Designing an antibody against an AsnC family transcriptional regulator

The target is an AsnC family transcriptional regulator from a Chloroflexota bacterium, or possibly one domain of it: MRGYVLVGTDVGAARGVTKGLERIETEHCKILSVDTVTGQYDVIVQLEAASLDELGRAITEDVATINGVVSTLTCLVVNLS

The starting antibody Fv has a heavy chain (HC) and a light chain (LC), each numbered sequentially: VH: QVQLVQSGAEVKKPGSSVKVSCKASGGSINTGKISWVRQAPGQGLEWMGWIAASSGLTNYAQKFQGRVIITADESSNTAYMELNSLKSEDTAVYYCAKELLDYPGLGTITPTGAFDIWGQGTMVTVSS VL: DIVLTQTPLSLPVSLGDQASISCRSSQSLLNRFGNTLLHWYLQKPGQSPKLLIYKASNRFSGVPDRFSGSGSGTDFTLKISRVEAEDLGVYFCSQALSTRTTTFGAGTKLELK

In silico complex, binder last:
């Protein structure tokens, strides 16, 4: 499954969080892209995981624990055809 | 049910070091951050730092920067806190504690910095 | 640095009383995602602290409904509607606004008159 994780950071932490996300090496997901963005969220991560459980582990172990992360919002890619 | 079990009490001389262990069972040390908090006899709680066990990232309170080293071993599901150059004012109970990740819904996860699971504490006495 | 000031430092009560404990922050604990990162703990004698309330007003699992947290910005209150013997101990507030650091209040000892 593929998803987008919108990452909110502490003030001034966006660059450091972006670098932390780019360095993720985990068995729980594959990082497809990391982009610093404007708006309420500061960084968007596109990732791919084998299951919803593996996605949850990636977020709780590898994303939410990065220094300066204060919120994550996960949006799963769906097919509505 | 996640539990944190710490190593036993230690008596140390000034200038020495101590390393306290914190083993998790019923869950992974990788989920959220593990913090170390100390409490001197009759005193309040003092946060020392945290580790993100999966990445090895740490952040230390300024007071302890340069004296504290927090590590984790994923294979043993154990976190460690080492405090160097001990002084008598370092006499305290040392706790490890796990961060609560809040899931209020709609795909949101909030690292709260609240500690929902605590180890039993390790008394470290520093005396000459 | 964020300073938390708890009042009173000691609160003598009779069982069945309503109790109210204050925590004041030197700056707002509301982040831009709408979370107020103030938490309450109880430490009974000889025990580790236990989480009571997180994010100002959310009771942690297993905490009796006689405990409630309220407040916003800088001023926070923990209330106990009817004090029971098991509620005696030291209450701490904490903050983690940035989630990179944590500070604690000095504590309020709830004790029998």
């Amino acid at each position: 499954m593929r998803g987008y994780v919108l990452v909110g950071t502490d003030v001034g932490a966006a660059r450091g969080v972006t670098k932390g996300l780019e360095r993720i090496e985990t068995e729980h997901c594959k990082i497809l892209s990391v982009d610093t963005v404007t708006g309420q969220y500061d960084v968007i991560v596109q990732l791919e995981a084998a299951s919803l459980d593996e996605l949850g582990r990636a977020i709780t172990e590898d994303v939410a624990t990065i220094n300066g992360v204060v919120s994550t919002l996960t949006c799963l890619v769906v097919n509505l055809s | 049910q996640v539990q944190l079990v710490q190593s036993g009490a230690e008596v140390k001389k000034p200038g020495s070091s101590v390393k306290v262990s914190c083993k998790a069972s019923g869950g992974s040390i990788n989920t959220g951050k593990i913090s170390w908090v100390r409490q001197a006899p009759g005193q309040g709680l003092e946060w020392m730092g945290w580790i993100a066990a999966s990445s090895g990232l740490t952040n230390y309170a300024q007071k302890f920067q340069g004296r504290v080293i927090i590590t984790a071993d994923e294979s043993s599901n154990t976190a460690y806190m080492e405090l160097n150059s001990l002084k008598s004012e370092d006499t305290a109970v040392y706790y490890c504690a796990k961060e609560l990740l809040d899931y209020p819904g709609l795909g949101t996860i909030t690292p709260t910095g609240a500690f929902d699971i605590w180890g039993q504490g390790t008394m470290v006495t520093v005396s000459s | 640095d964020i300073v938390l000031t708890q009042t009173p430092l000691s609160l003598p009560v009779s069982l069945g009383d309503q109790a109210s404990i204050s925590c004041r922050s030197s700056q707002s604990l509301l982040n831009r995602f709408g979370n107020t990162l103030l938490h309450w703990y109880l430490q009974k004698p000889g025990q580790s602290p236990k989480l009571l309330i997180y994010k100002a007003s959310n009771r942690f699992s297993g905490v009796p409904d006689r405990f409630s947290g309220s407040g916003s910005g800088t001023d926070f209150t923990l209330k106990i509607s009817r004090v029971e013997a098991e509620d005696l101990g030291v209450y701490f507030c904490s903050q983690a606004l940035s989630t990179r650091t944590t500070t604690f209040g000095a504590g309020t000892k709830l004790e029998l008159k």

All structures and binding changes here are computed predictions, and none has been checked by measurement.

Problem: The first trial makes HC T110->E in CDR-H3, where the threonine only grazes target V70. What does a longer, charged side chain do?

Solution: The modelled interaction gets stronger, and this design becomes the current lead. Glutamate rests against target S71, and neighbouring HC I109 adds a hydrogen bond to target T72. The extra reach probably helps the loop settle along this target strand.

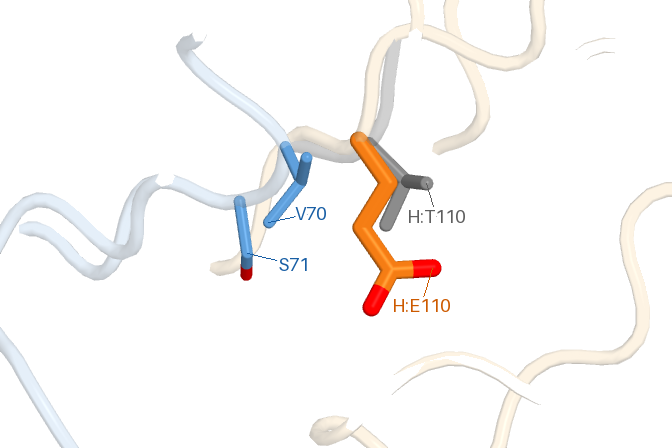
HC T110->E beside target V70 and S71, with the old side chain gray, the new one orange and the target's residues blue. In every panel, a dashed line is a polar contact in that particular model; the text counts only contacts that most of the models share.

Problem: HC G107 forms a backbone hydrogen bond with target T74. How does HC G107->A compare with the current lead?

Solution: It is predicted to be harmless, but is not kept. The bond survives and the methyl group touches T74, apparently adding little.

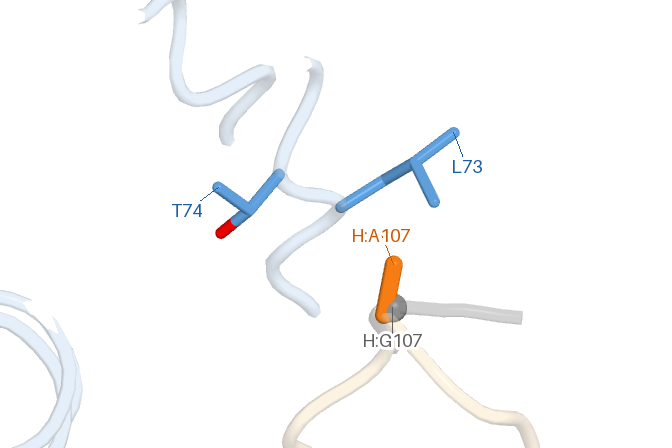
HC G107->A with target L73 and T74.

Problem: In CDR-H1, HC G32 bonds backbone to backbone with target T60, in a helix. What follows from HC G32->V?

Solution: The modelled interaction gets much weaker, so glycine stays. Valine makes no lasting contact, and HC S54 loses its hydrogen bond to target D62. A side chain here probably prevents close approach to the helix.

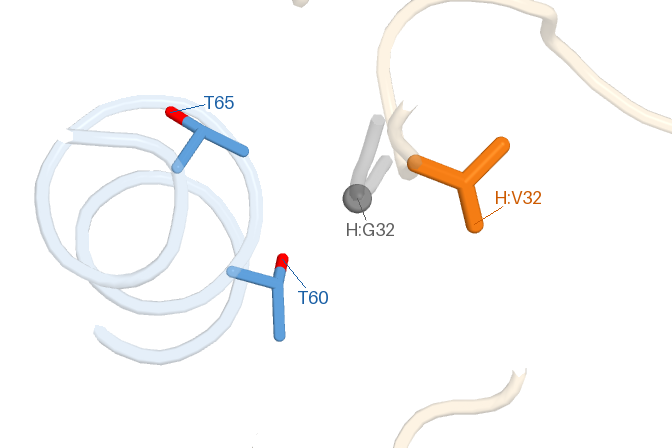
HC G32->V with target T60 and T65.

Problem: HC N30 lies against target E61, and LC S98 hydrogen-bonds to target D10. What about HC N30->V + LC S98->P?

Solution: Predicted binding hardly moves, and neither is adopted. Valine still meets E61, while proline gives up D10 for target G68 and V70. LC T99 shifts its hydrogen bond from target V69 to D10, so gains and losses may cancel.

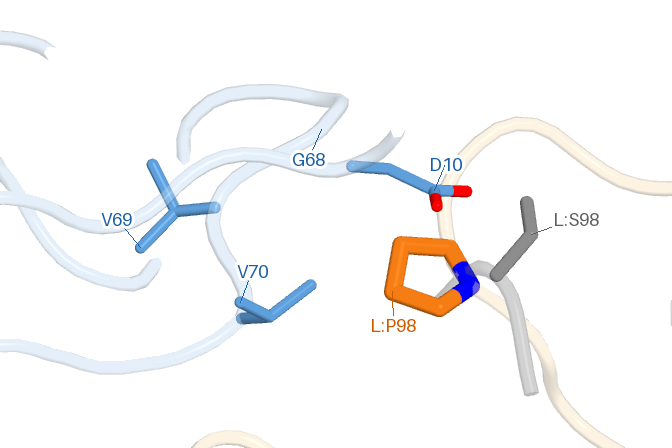
LC S98->P with target D10, G68, V69 and V70.

Problem: HC L57, in CDR-H2, brushes target I66. HC I109 sits against target I59 and bonds through its backbone to target T72. How does HC L57->E + HC I109->V fare?

Solution: The pair is predicted to be helpful and joins the current lead. Glutamate reaches target N67 and bonds to its backbone, valine preserves the isoleucine's contacts, and HC E110 gains a hydrogen bond to target S71. The new polar contacts may explain the gain, though neither mutation is tested alone.

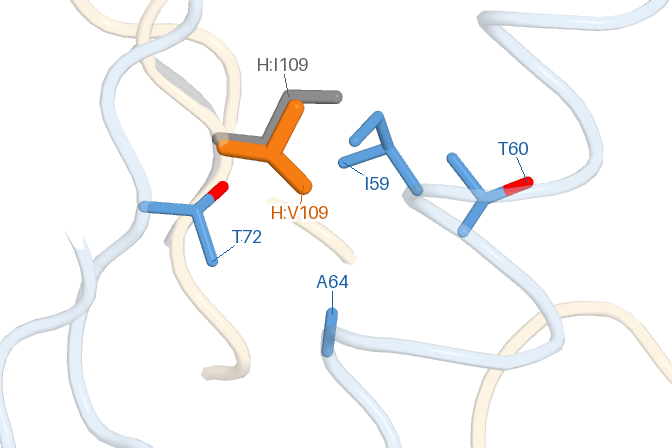
HC I109->V with target I59, T60, A64 and T72.

Problem: HC A52 rests on target T65, and HC G107 pairs with the backbone of target T74. What happens with HC A52->L + HC G107->L?

Solution: This is predicted to be very harmful and is dropped. L52 spreads over target T65, I66 and N67, and L107 leans on T74, but HC G32, K33 and S54 lose their hold on target T60, T65 and D62. Those losses lie near position 52, suggesting crowding there, although either leucine could contribute.

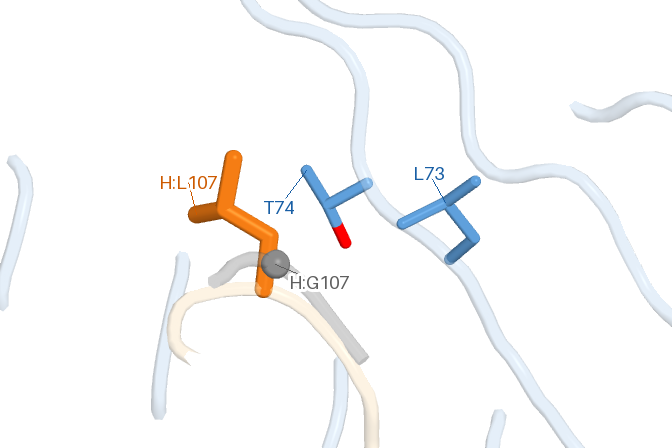
HC G107->L with target L73 and T74.

Problem: In CDR-L1, LC F33 lies across target G8, Q40, Y41, V70 and S71. What does LC F33->M change?

Solution: The modelled interaction is about as strong as before, and the current lead stands. Methionine retains only Y41 and S71, so a flexible hydrophobic side chain seems sufficient.

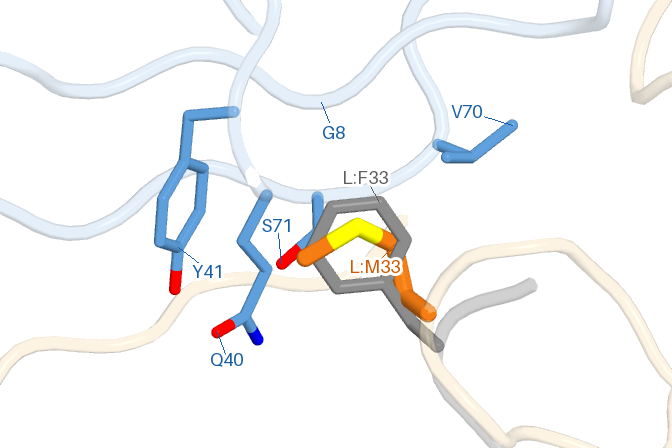
LC F33->M with target G8, Q40, Y41, V70 and S71.

Problem: Target T60 receives a backbone bond from HC G32 and side-chain contact from HC L101. Where does HC G32->P + HC L101->I lead?

Solution: To a far weaker modelled interaction, and both are discarded. Neither new residue holds a steady contact, and the HC S54 bond to target D62 disappears again. Proline has no backbone NH and restricts the loop's shape. The resemblance to the valine trial implicates position 32, without clearing isoleucine.

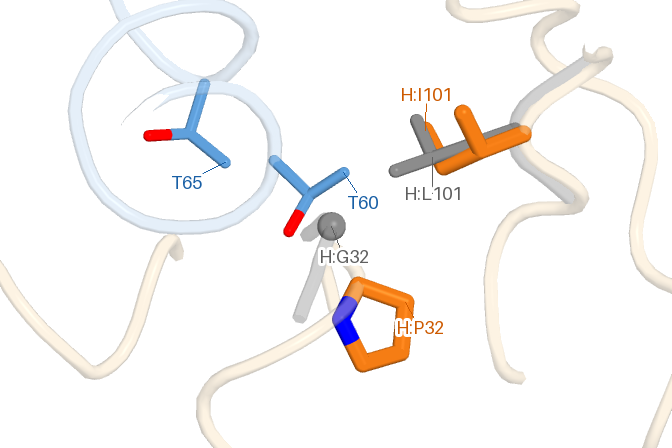
HC G32->P + HC L101->I with target T60 and T65.

Problem: HC T31 only skims target T60 and E61. Does HC T31->D matter?

Solution: It is predicted to be harmful, so threonine remains. Aspartate touches the same residues just as lightly, and the contacts do not explain the loss. Repulsion from the acidic target E61 and D62 is one possibility.

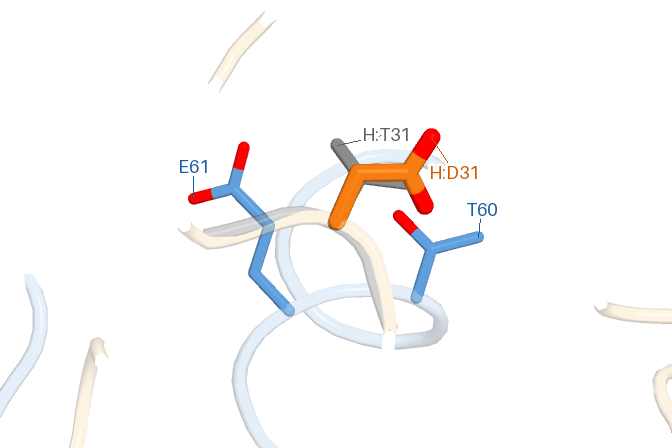
HC T31->D with target T60 and E61.

Problem: HC N59 has marginal contact with target N67, and HC P111 sits on target V70. What is the effect of HC N59->T + HC P111->R?

Solution: The modelled interaction gets weaker, and the pair is set aside. Threonine hydrogen-bonds to N67 and arginine to the V70 backbone, but HC V109 and E110 lose hydrogen bonds to target T72 and S71. Proline's rigidity may have kept those neighbours aligned.

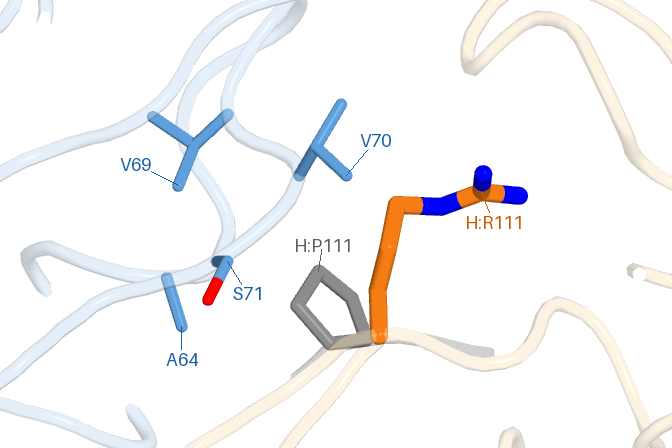
HC P111->R with target A64, V69, V70 and S71.

Problem: HC S28 is at the fringe of target E61, while HC E57 bonds to target N67. How does HC S28->R + HC E57->S turn out?

Solution: Predicted binding is essentially level, leaving the current lead in place. Arginine forms a salt bridge with E61 but also approaches the positive target R57, and serine lets go of N67. These effects may offset each other.

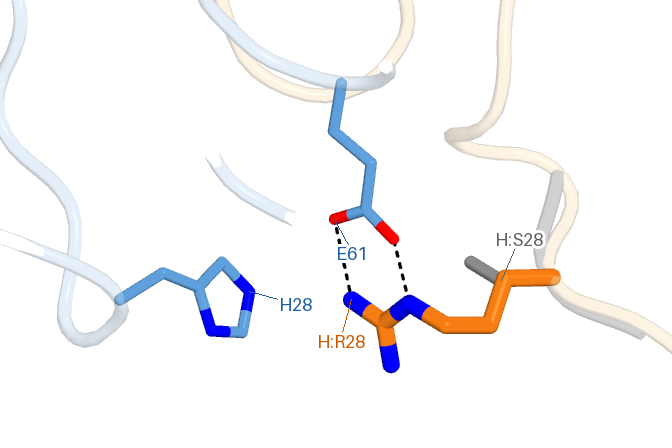
HC S28->R with target H28 and E61.

Problem: HC L106 grazes target L73. LC R32 forms a salt bridge with target D42 and bonds to the backbones of target T9 and Q40. What comes of HC L106->I + LC R32->Y?

Solution: The combination is predicted to be harmless, though it is not retained. Isoleucine stays peripheral, and tyrosine merely brushes T9. The contacts leave this tolerance unexplained, but burying a charge costs hydration, which may limit the arginine's net worth.

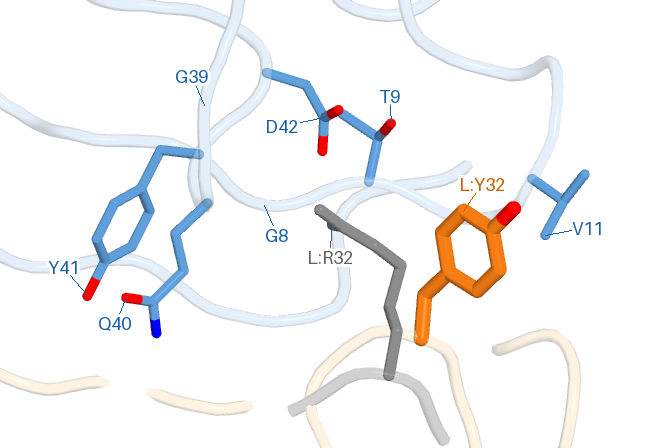
LC R32->Y with target G8, T9, V11, G39, Q40, Y41 and D42.

Problem: HC G32 bonds to target T60, and HC V109 covers target I59 while bonding to target T72. What does HC G32->N + HC V109->N do?

Solution: The modelled interaction gets much weaker, and neither goes forward. N32 abandons T60 and only grazes target T65. N109 keeps I59 but bonds less fully to T72, and HC E110 leaves target S71. Losing glycine probably hurts again, and a polar amide beside hydrophobic I59 may add to the cost.

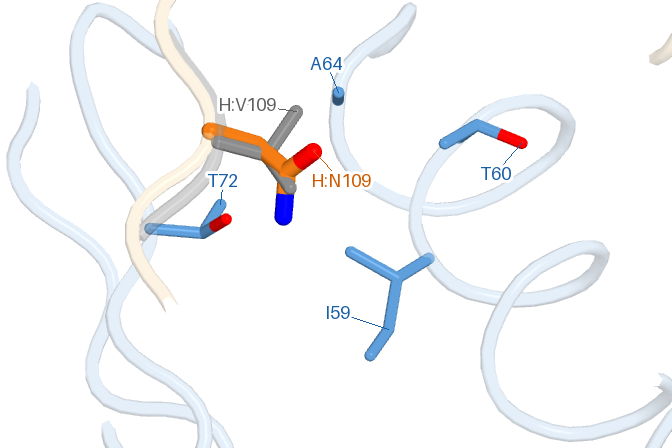
HC V109->N with target I59, T60, A64 and T72.

Problem: HC G107 and P111 meet the same target strand, at T74 and V70. What results from HC G107->V + HC P111->D?

Solution: A large predicted loss, so the current lead is unchanged. Valine keeps the T74 bond and touches target L73, and aspartate bonds to the V70 backbone. Between them, HC V109 loses a bond to target T72 and HC E110 leaves target S71. This echoes the arginine at 111, though branched valine may also strain the loop.

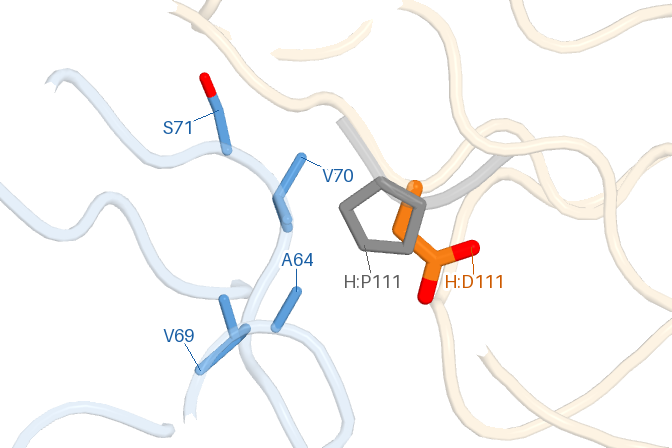
HC P111->D with target A64, V69, V70 and S71.

Problem: HC G107 still bonds to target T74. How does HC G107->A behave now that the current lead carries HC E57 and V109?

Solution: Once more it is predicted to be harmless and is not kept. Alanine holds the bond and touches T74, suggesting room for a methyl group but no reward.

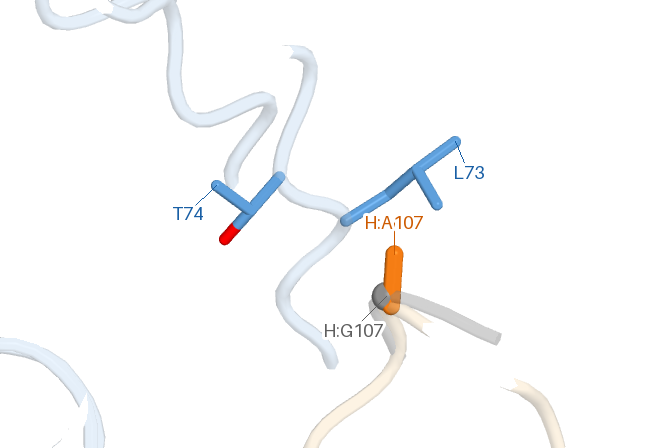
HC G107->A with target L73 and T74.

Problem: HC T108 lightly touches target S71, T72 and L73, and HC E110 hydrogen-bonds to S71. What about HC T108->I + HC E110->T?

Solution: The modelled interaction barely changes, and the current lead stays. Isoleucine remains loosely engaged, and threonine loses the S71 bond. Given glutamate's earlier benefit, either isoleucine compensates in a way the contacts do not show, or glutamate matters less in this design.

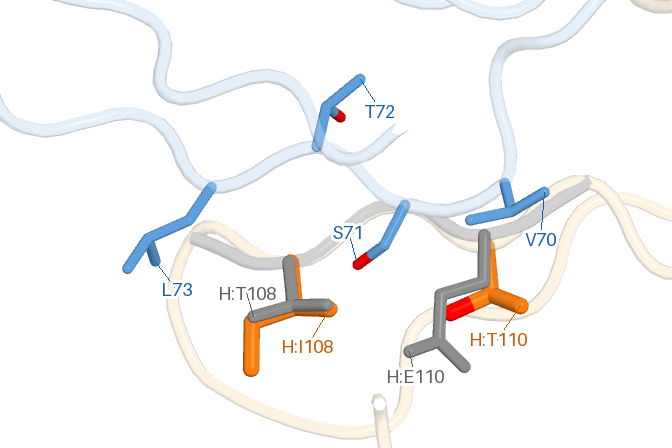
HC T108->I + HC E110->T with target V70, S71, T72 and L73.

Problem: HC L106 skims target L73. In CDR-L3, LC R100 forms a salt bridge with target D10 and rests on target N67 and G68. What happens with HC L106->P + LC R100->P?

Solution: The modelled interaction gets stronger, and both prolines enter the current lead. P106 still only skims L73, P100 has no stable contact, and HC A52 and E57 slip from target T65 and N67. Contacts cannot account for the gain. Either proline might stiffen its loop in a favorable shape.

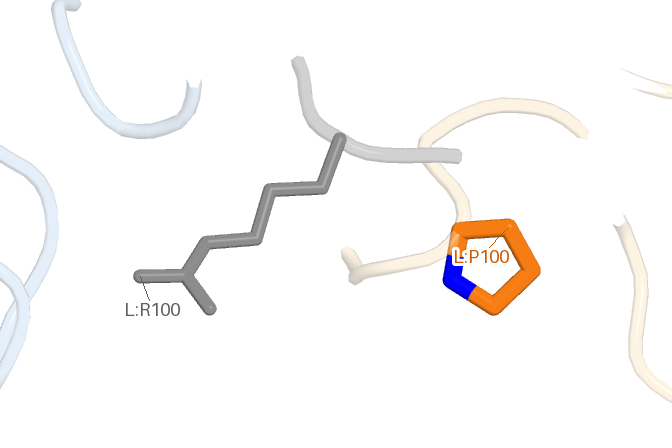
LC R100->P, with the old binder laid onto the new pose and no target residue near enough to draw.

Problem: HC A52 now only grazes target T65, while HC G107 still bonds to target T74. How does HC A52->L + HC G107->L fare in this setting?

Solution: Again it is predicted to be very harmful and is dropped. The leucines contact T65 and T74, but HC G32, K33 and S54 lose the same partners as before. Added bulk probably displaces these loops.

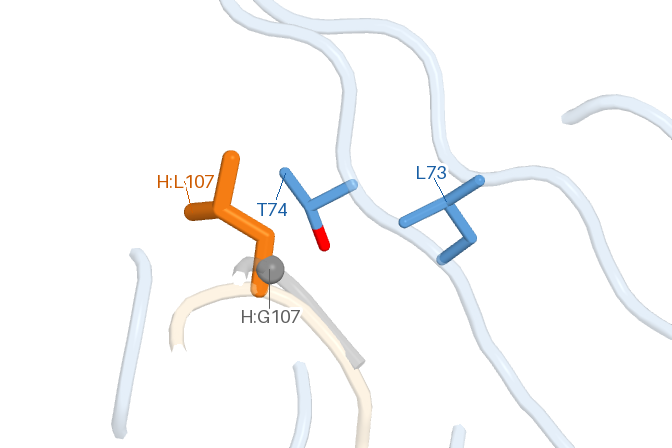
HC G107->L with target L73 and T74.

The best design carries HC L57->E + HC L106->P + HC I109->V + HC T110->E + LC R100->P. It is predicted to bind far more strongly than the starting antibody, with a confidently modelled interface: VH: QVQLVQSGAEVKKPGSSVKVSCKASGGSINTGKISWVRQAPGQGLEWMGWIAASSGETNYAQKFQGRVIITADESSNTAYMELNSLKSEDTAVYYCAKELLDYPGPGTVEPTGAFDIWGQGTMVTVSS VL: DIVLTQTPLSLPVSLGDQASISCRSSQSLLNRFGNTLLHWYLQKPGQSPKLLIYKASNRFSGVPDRFSGSGSGTDFTLKISRVEAEDLGVYFCSQALSTPTTTFGAGTKLELK

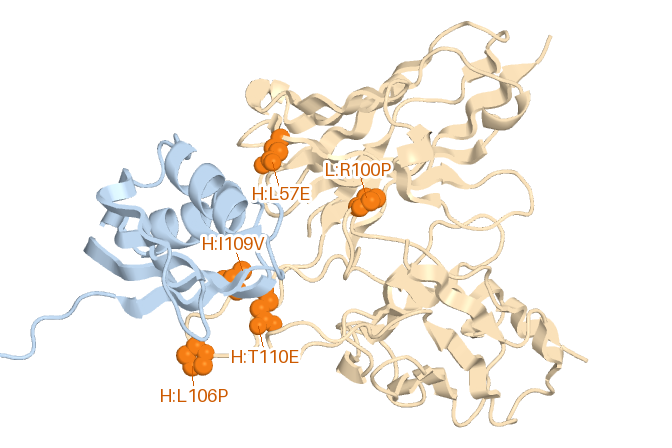
The whole final complex, with the target pale blue, the binder pale orange and side chains that differ from the start shown as orange spheres.

The predictions favor a binder that fits closely against the target's helix at I59 to D62 and its strand at V70 to T74. At the helix, they favor glycine at HC 32, whose backbone reaches target T60, supported by HC L101 on T60, HC K33 on target T65 and HC S54 bonding to target D62.

Along the strand, they favor glycine or alanine at HC 107, a branched hydrophobic residue at HC 109 over target I59, and proline at HC 111 on target V70. Glutamate at HC 110 suits target S71, though it may be dispensable. LC 33 accepts phenylalanine or methionine against target Y41, and the salt bridges from LC R32 and R100 appear optional. The prolines at HC 106 and LC 100 are supported only as a pair.

The predictions argue against replacing HC G32, placing aspartate at HC 31, or enlarging HC 52 and 107 together. Charged replacements for HC P111 also look risky, although each came with another mutation. Preserving the close backbone fit appears to count for more than adding side-chain contacts.